# Reshaping a nanobody interface against a HicB-like antitoxin

The surface covered by this nanobody combined short strands, a loop containing proline and glycine, and a helix bearing aromatic and acidic side chains. It belonged to a HicB-like antitoxin domain-containing protein from Rhodospirillaceae.

Target sequence: MARYPAWLHRPVDAGDELVVSFPDLPGCLATGETEEEALTQAEAALTLHLEGFTQDGIAPPPPQALGAHLSSAPAQAALLLITARPPKAPAVRVNITVDKNLLVDIDAAAADSGHTRSGFLAEAARRMMRG

Starting nanobody: EVQLVESGGGLVQPGGSLRLSCAASGVTFSDSTMGWFRQAPGKGREFVATHSSSRGTTRTNYADSVKGRFTISRDNAGNSVYLQMNSLRAEDTAVYYCLFLPYSPGGDSPDDIYWGQGTQVTVSS

Computed backbone of the complex, before any changes:
Amino acid sequence: MARYPAWLHRPVDAGDELVVSFPDLPGCLATGETEEEALTQAEAALTLHLEGFTQDGIAPPPPQALGAHLSSAPAQAALLLITARPPKAPAVRVNITVDKNLLVDIDAAAADSGHTRSGFLAEAARRMMRG
Amino acid sequence: EVQLVESGGGLVQPGGSLRLSCAASGVTFSDSTMGWFRQAPGKGREFVATHSSSRGTTRTNYADSVKGRFTISRDNAGNSVYLQMNSLRAEDTAVYYCLFLPYSPGGDSPDDIYWGQGTQVTVSS
């Protein structure tokens, strides 16, 4: 589990989106129309950015202590800690037992959203674990 | 005081190319990230590419959907960033916005994030 300090920047002009930046990871940025959206996008952006370092065979810069960034704080930004999702591991085959009628509904919902059965279940589990 | 002006948008056929430019004014150019986001109608802004310059090191990042087709670069004199867009597809149609983020301790801007006003890119037969 990797946790990085981040700045939540408010837009200068009406109509522009909020931005999340990571002082230890130049170029890792996320946006959103609301704070909640920006934070969700920031978790995703951080996760993908760290995966990029892994694919390049390079260790990412480590997160610095919050105090290291305070002297360079943007004037109107809020300080956050954002946790990356764990790196993807190889898929593991598992067997589960579910109600037959529920499984029919799962498969229909997966198809409607462009997921496989496994992909739909994995995403549902991630959402439930966050809530 | 700080302004970002995008240019280079327009109408092109699928498979065509465009080069977007973003010029920054009213700011001392130093270590910073500049980048491109895009917005299709009714959607939020989507990350496209960033170019970061920090302590003599540069790094570029691209959304998976544009890797191999788009290239971000920055003018060595310092105030412009470019997005070369090749092999354009209909799904690339959007308003493209430039973003500027100075890095501390060299960042002197009171608000620290600046968006441009956008340039329209339309990919259509």
């Amino acid at each position: 589990m990797a946790r990085y300090p981040a700045w939540l920047h408010r837009p200068v002009d009406a109509g522009d989106e909020l931005v999340v930046s990571f002082p230890d990871l130049p170029g890792c940025l996320a946006t959103g129309e609301t704070e909640e959206e920006a934070l969700t996008q920031a978790e995703a952006a951080l996760t993908l950015h760290l995966e990029g370092f892994t694919q390049d065979g390079i260790a990412p810069p480590p997160p610095q202590a919050l105090g290291a960034h305070l002297s360079s704080a943007p004037a109107q930004a809020a300080l956050l800690l954002i946790t990356a999702r764990p790196p993807k591991a190889p898929a593991v085959r598992v067997n589960i037992t579910v109600d037959k009628n529920l499984l029919v509904d799962i498969d229909a919902a997966a198809a409607d959203s462009g997921h496989t059965r496994s992909g739909f279940l994995a995403e549902a589990a991630r959402r439930m674990m966050r809530g | 005081e700080v302004q970002l002006v995008e240019s280079g948008g327009g109408l092109v056929q699928p498979g065509g190319s465009l080069r977007l430019s973003c010029a920054a004014s009213g700011v001392t150019f130093s270590d910073s990230t500049m980048g491109w986001f895009r917005q299709a109608p009714g959607k939020g802004r989507e990350f496209v590419a960033t170019h970061s310059s920090s302590r003599g090191t540069t790094r570029t990042n691209y959304a998976d959907s544009v890797k191999g087709r788009f290239t971000i670069s920055r003018d060595n004199a310092g105030n412009s960033v470019y997005l070369q867009m090749n092999s354009l597809r209909a799904e690339d149609t959007a308003v493209y916005y430039c973003l500027f983020l100075p890095y501390s301790p060299g960042g002197d801007s009171p608000d620290d994030i600046y968006w441009g006003q956008g340039t329209q890119v339309t990919v259509s037969s």

Numbering runs sequentially along each chain and follows no antibody scheme. At the start, binder T33 in CDR1 and T50, S52 and S54 in CDR2 gathered around target loop residues P26 and G27, while binder R59 reached the helix. The binder's framework residues F37, R45 and W115, with L99 and I113 of CDR3, covered the strands and an acidic loop.

All structures and outcomes described here were computed, and remain plausible predictions that no experiment has checked. In each round, replacements were made in the current lead, the best design so far, and judged against it.

## Round 1: S54V/S109R

Binder S54 rested against target P26, whereas S109 in CDR3 had no lasting partner. Predicted affinity increased, and the variant became the current lead.

V54 stayed on P26, and R109 lay along target S72, A73 and P74. Binder T33 switched its hydrogen bond from the backbone of target G27 to that of P26, binder S52 lost its bond to P26, and binder R55 gained one to the backbone of target P23. Valine may suit the nonpolar proline ring, and arginine offers reach, but their contributions were not separated.

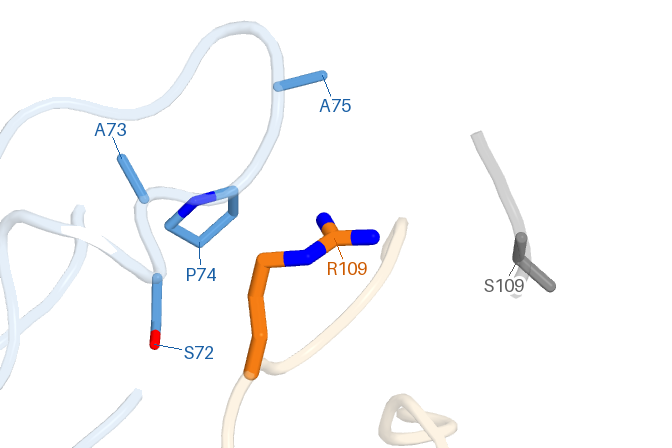
S109R beside target S72, A73, P74 and A75, with the old binder laid onto the new pose, the old side chain gray, the new one orange and target residues blue. These views use one predicted model apiece and draw its polar contacts as dashes; the discussion ignores those that don't recur across predictions.

## Round 2: G106S/P110V

Within CDR3, G106 made no steady contact, while P110 sat against target W7, H9 and P74. Predicted binding was weaker, so neither replacement was kept.

S106 found no partner, and V110 only grazed target P74. Binder L99 also left target V19. Lost proline packing or altered loop flexibility could have contributed.

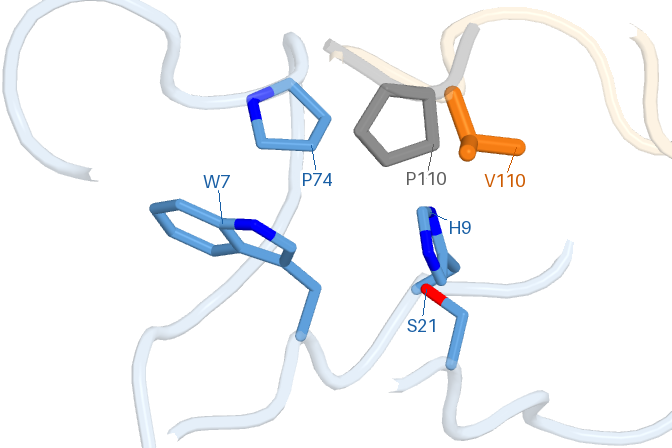
P110V with target W7, H9, S21 and P74.

## Round 3: S104D/P110V

The same proline, packed against target W7, H9 and P74, was now replaced alongside S104, a CDR3 residue without a steady partner. This pair was inferior by the score and was dropped.

Neither new side chain held a contact, and binder L99 again left target V19. The shared P110V was a possible cause, although it had not been tested alone.

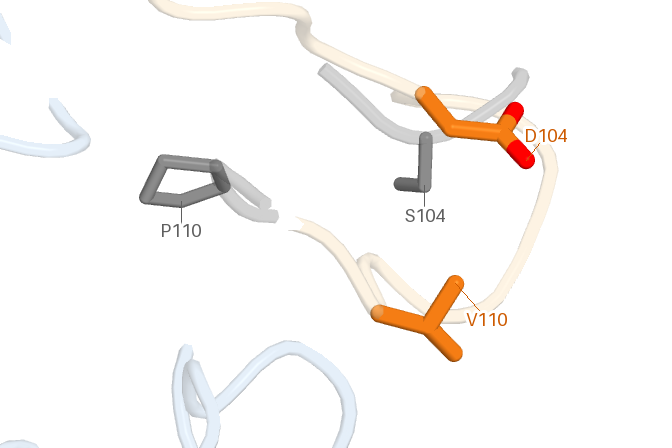
P110V and S104D, with the old binder laid onto the new pose.

## Round 4: R109G/I113V

In CDR3, R109 lay along target S72, A73 and P74, and I113 covered target H9 and V19. Predicted affinity was essentially unchanged, and the current lead stayed.

G109 merely brushed S72, but V113 kept both partners and binder T50 gained packing against target L29. Either the arginine's contacts were worth little, or other changes offset their loss.

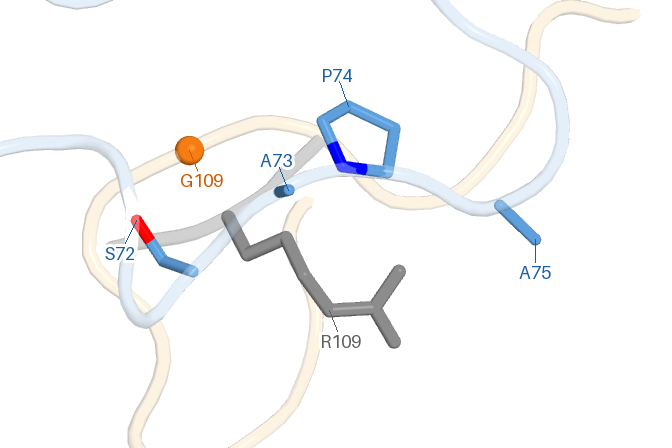
R109G with target S72, A73, P74 and A75.

## Round 5: L99Y/R109H

Binder L99, early in CDR3, touched target V19, while R109 met the target's S72 to P74 stretch. The replacements were expected to hurt and were discarded.

The nanobody shifted, placing Y99 against target L29 and leaving H109 only fleetingly near S72. Binder T33 lost its hydrogen bond to target P26. The larger tyrosine may not have fitted the leucine's space.

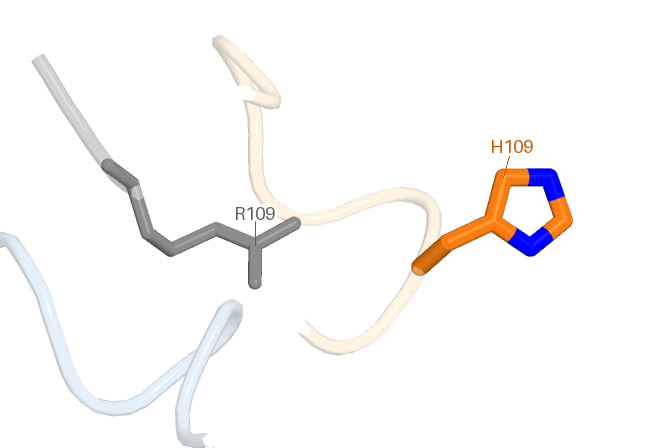
R109H, with the old binder superimposed on the new pose.

## Round 6: R59Q/L99W

Binder R59 leaned on target F53 and formed a salt bridge with D56 of the same helix; binder L99 touched target V19. Predicted affinity decreased sharply, and the current lead was retained.

The variant could not be placed reliably, so its contacts were unknown. Glutamine lacks the charge for a salt bridge and tryptophan is much bulkier than leucine, making either a plausible cause.

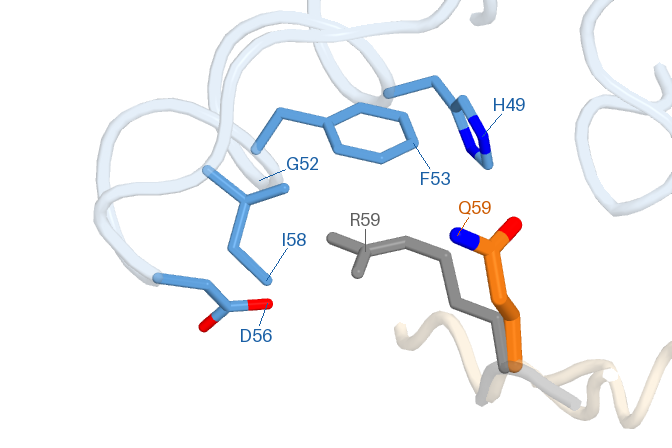
R59Q laid onto the earlier design's pose, near target H49, G52, F53 and D56.

## Round 7: R59H/D112R

Binder R59 engaged target F53 and D56, whereas D112 in CDR3 only skimmed target V12 and A75. Predicted binding was far weaker, and the pair was rejected.

Neither new residue kept a steady contact. The pose moved, and the salt bridge between binder R45 and target D16 disappeared. Histidine, shorter and mostly neutral, probably could not stand in for arginine, although the charge reversal at 112 may also have mattered.

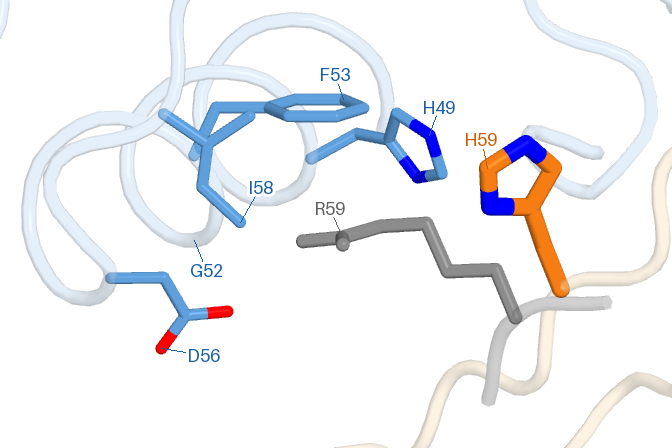
R59H with target H49, G52, F53, D56 and I58.

## Round 8: T50H/S52F

In CDR2, T50 hydrogen-bonded to the backbone of target G27, and S52 touched target P26. The variant was far inferior by the score and was set aside.

No dependable binding arrangement emerged. Both original side chains were small and close to the target loop, so rings may have crowded it.

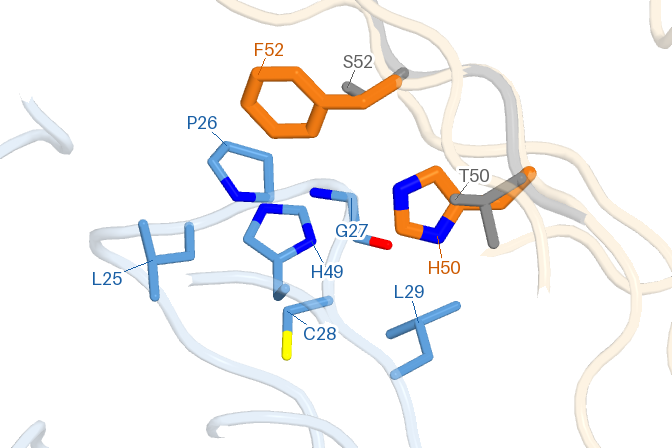
S52F and T50H laid onto the earlier design's pose, near target P26, G27, L29 and H49.

## Round 9: T33V/P110V

Binder T33 hydrogen-bonded to the backbone of target P26, and binder P110 met target W7, H9 and P74. Predicted binding was stronger, and both replacements entered the current lead.

V33 packed against P26 in place of the hydrogen bond, while V110 retained only H9. Binder T50 and L101 both gained contact with target L29. Since P110V had appeared in two inferior variants, nonpolar packing at position 33 was the likelier source of the gain, though the valines may have acted together.

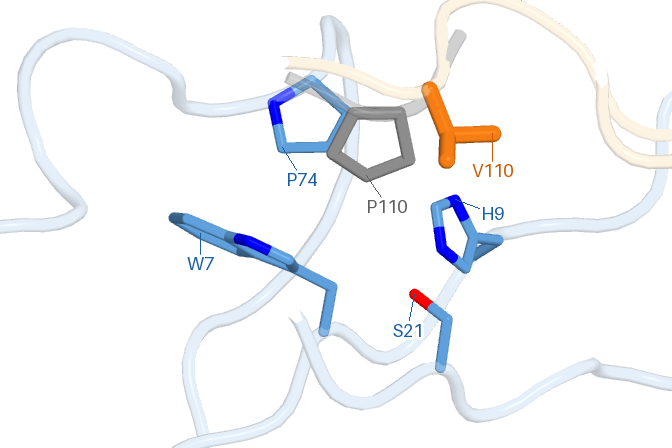
P110V beside target W7, H9, S21 and P74.

## Round 10: S52Q/I113T

Binder S52 bordered target P26, and binder I113 covered target H9 and V19. A large decrease in predicted affinity ruled out this pair.

The pose was too uncertain to interpret. Glutamine may have been too long beside the loop, or threonine too polar for a site where the similarly sized valine had kept its contacts.

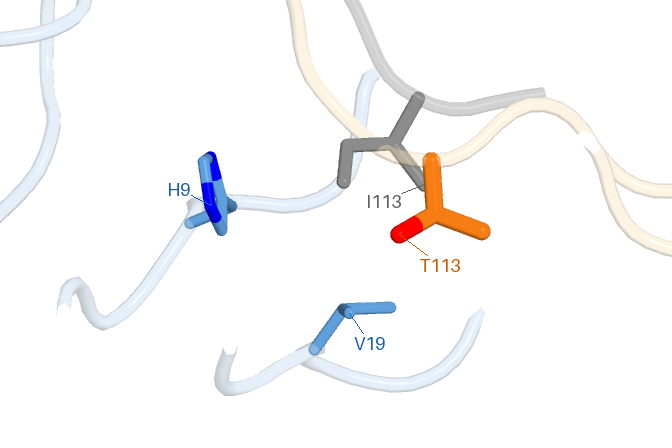
I113T laid onto the earlier design's pose, with target H9 and V19.

## Round 11: L99Y/V110G

These CDR3 residues both touched target strands, L99 at V19 and V110 at H9. Their replacement was expected to hurt badly and was not carried forward.

No trustworthy pose was found. Tyrosine may again have been too bulky, while glycine removed a packing side chain and could have loosened the loop.

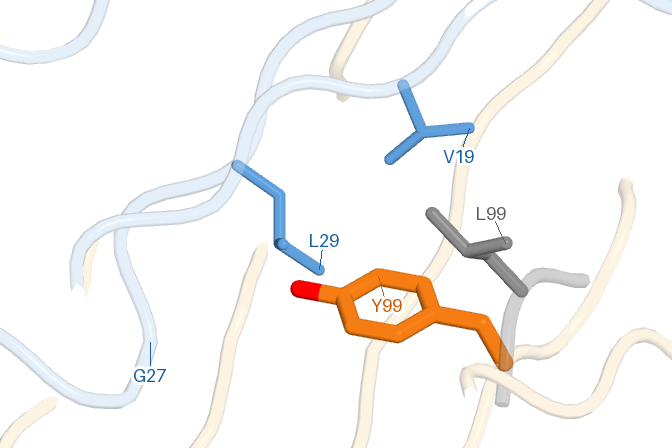
L99Y with target V19, G27 and L29.

## Round 12: S52Q/R109W

Binder S52 touched target P26, and binder R109 spanned target S72, A73 and P74. Predicted binding was much weaker, leaving the current lead in place.

Q52 packed against target P26 and G27 and hydrogen-bonded to the G27 backbone, while W109 turned to target S21 and P23. However, binder T50 and L101 lost their packing on target L29. The larger side chains apparently made new contacts at the expense of more useful ones.

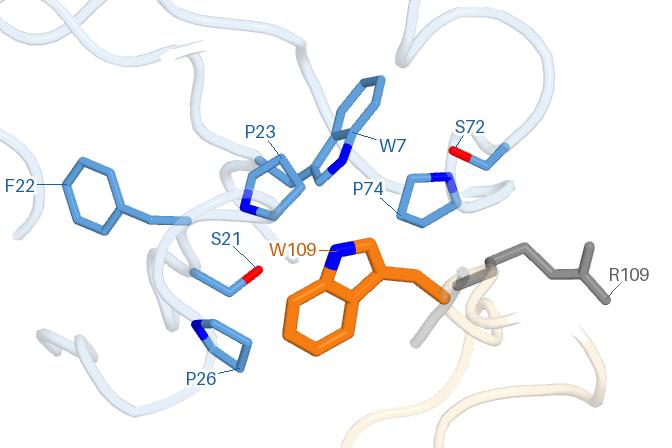
R109W among target W7, S21, P23, S72 and P74.

## Round 13: R59L/D108H

Besides engaging target F53 and D56, binder R59 now hydrogen-bonded to the backbone of target G52. D108 in CDR3 only grazed target S72. Predicted affinity decreased greatly, and the variant was dropped.

The nanobody moved, neither new residue held a contact, and binder F47 parted from target L48. Leucine offers neither charge nor hydrogen bonding, which suggested that a nonpolar side chain was insufficient at this helix.

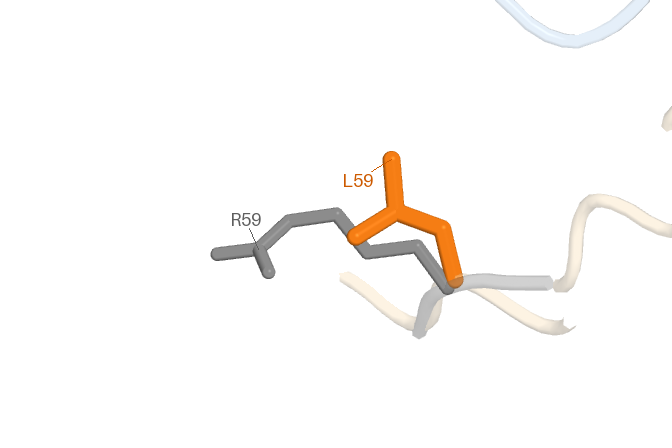
R59L, with the old binder laid onto the new pose.

## Round 14: D108Y/R109I

Binder D108 lightly touched target S72, and its neighbor R109 lay along S72 to P74. By the score the result was far inferior, and it was not kept.

In a shifted pose, Y108 brushed target Q41, while I109 packed against target A30 and Q41 and made a backbone hydrogen bond with the latter. Binder F47 and T50 lost their packing on target L48 and L29, respectively. The more hydrophobic loop may have favored a different patch, disrupting the established interface.

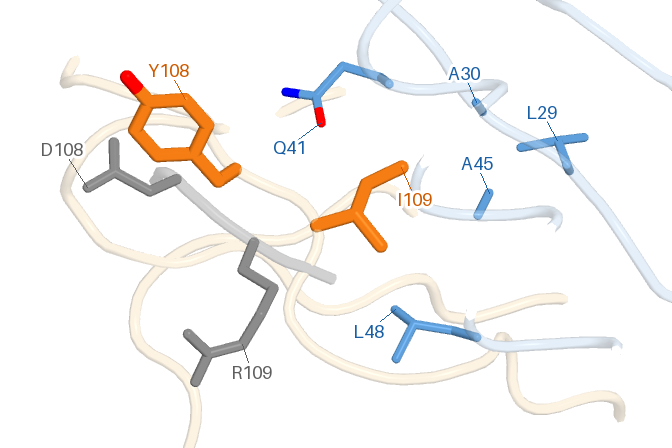
R109I and D108Y near target L29, A30, Q41 and L48, with the old binder laid onto the new pose.

## Round 15: P102Q/D112N

Neither P102 nor D112, both in CDR3, had a steady target contact in the current lead. Predicted affinity increased, and both replacements were adopted.

Q102 and N112 also lacked partners. Elsewhere, binder V33 gained packing on target L29, and binder R45 formed a salt bridge with target E17. Direct contacts at the replaced positions did not explain the gain; an effect through loop shape or charge was possible.

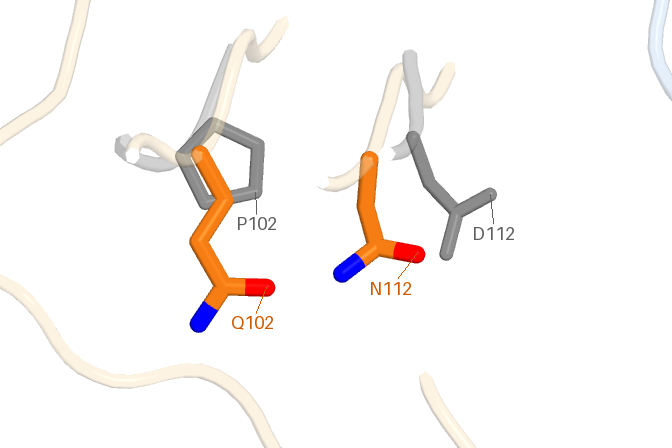
D112N and P102Q in the binder.

## Round 16: V54R/R109G

Binder V54 sat against target P26, and binder R109 against target S72, A73 and P74. Predicted binding became far weaker, so the current lead stood.

R54 still touched P26, but G109 scarcely reached S72. Although binder Y103 gained contacts with target P26 and G27, binder V33 slipped from P26 to G27, binder T50 left target L29, and binder R45 lost its salt bridge with target E17. Because R109G had been tolerated in round 4, V54R was the likelier cause, though the backgrounds differed.

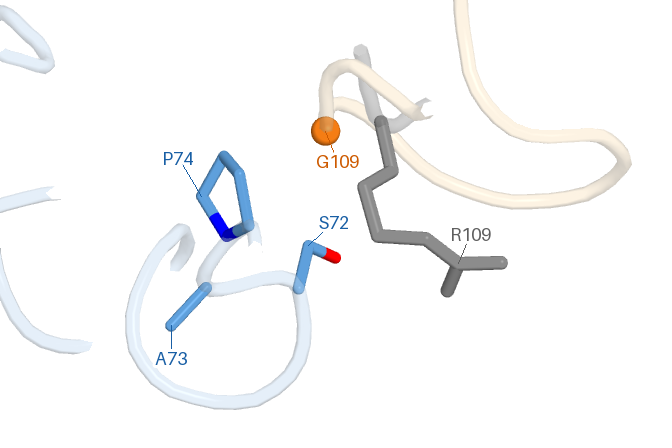
R109G with target S72, A73 and P74.

## Round 17: V33F/L99N

Binder V33 lay against target P26 and L29, and binder L99 against target V19. These replacements were expected to hurt severely and were rejected.

The complex could not be modelled with confidence. Phenylalanine may have overfilled the valine's space, and polar asparagine was probably a poor partner for target V19.

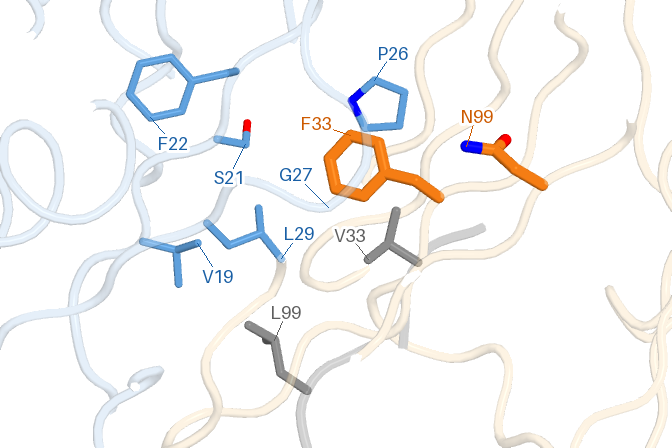
V33F and L99N with target V19, P26, G27 and L29.

## The resulting design and what the target favors

The best design overall came from round 15 and carried T33V/S54V/P102Q/S109R/P110V/D112N. Its predicted binding was far stronger than that of the starting nanobody, and its interface was modelled with confidence.

Final nanobody: EVQLVESGGGLVQPGGSLRLSCAASGVTFSDSVMGWFRQAPGKGREFVATHSSVRGTTRTNYADSVKGRFTISRDNAGNSVYLQMNSLRAEDTAVYYCLFLQYSPGGDRVDNIYWGQGTQVTVSS

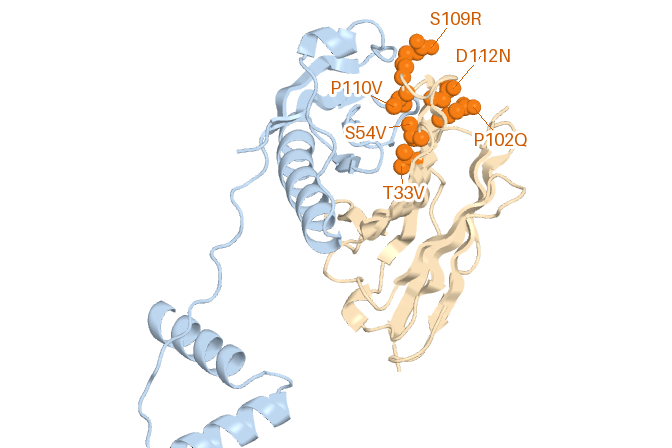
The whole final complex, with the target pale blue, the binder pale orange and side chains that differ from the start as orange spheres.

Because replacements came in pairs, preferences at single positions remain inferences. Around target P26, G27 and L29, the predictions favored compact binder side chains: valine at 33 and 54, threonine at 50 and serine at 52, supported by L101. Every variant that put a long or aromatic side chain at 33, 50, 52 or 54 was far inferior by the score.

At the helix, they favored binder R59, which combined packing on target F53, a hydrogen bond to G52 and a salt bridge with D56. On the strands, they favored medium-sized aliphatic residues at binder 99 and 113 against target V19, with 113 also covering H9. The unchanged binder framework supplied further packing through F37, F47 and W115, and a positive charge, R45, beside target E17.

Binder positions 109 and 110 were more dependent on context, with arginine and valine retained. Overall, the predictions favored close, modestly sized nonpolar packing flanked by salt bridges, and argued against crowding the target's P26 loop, removing binder R59, or placing an aromatic or polar residue at binder 99.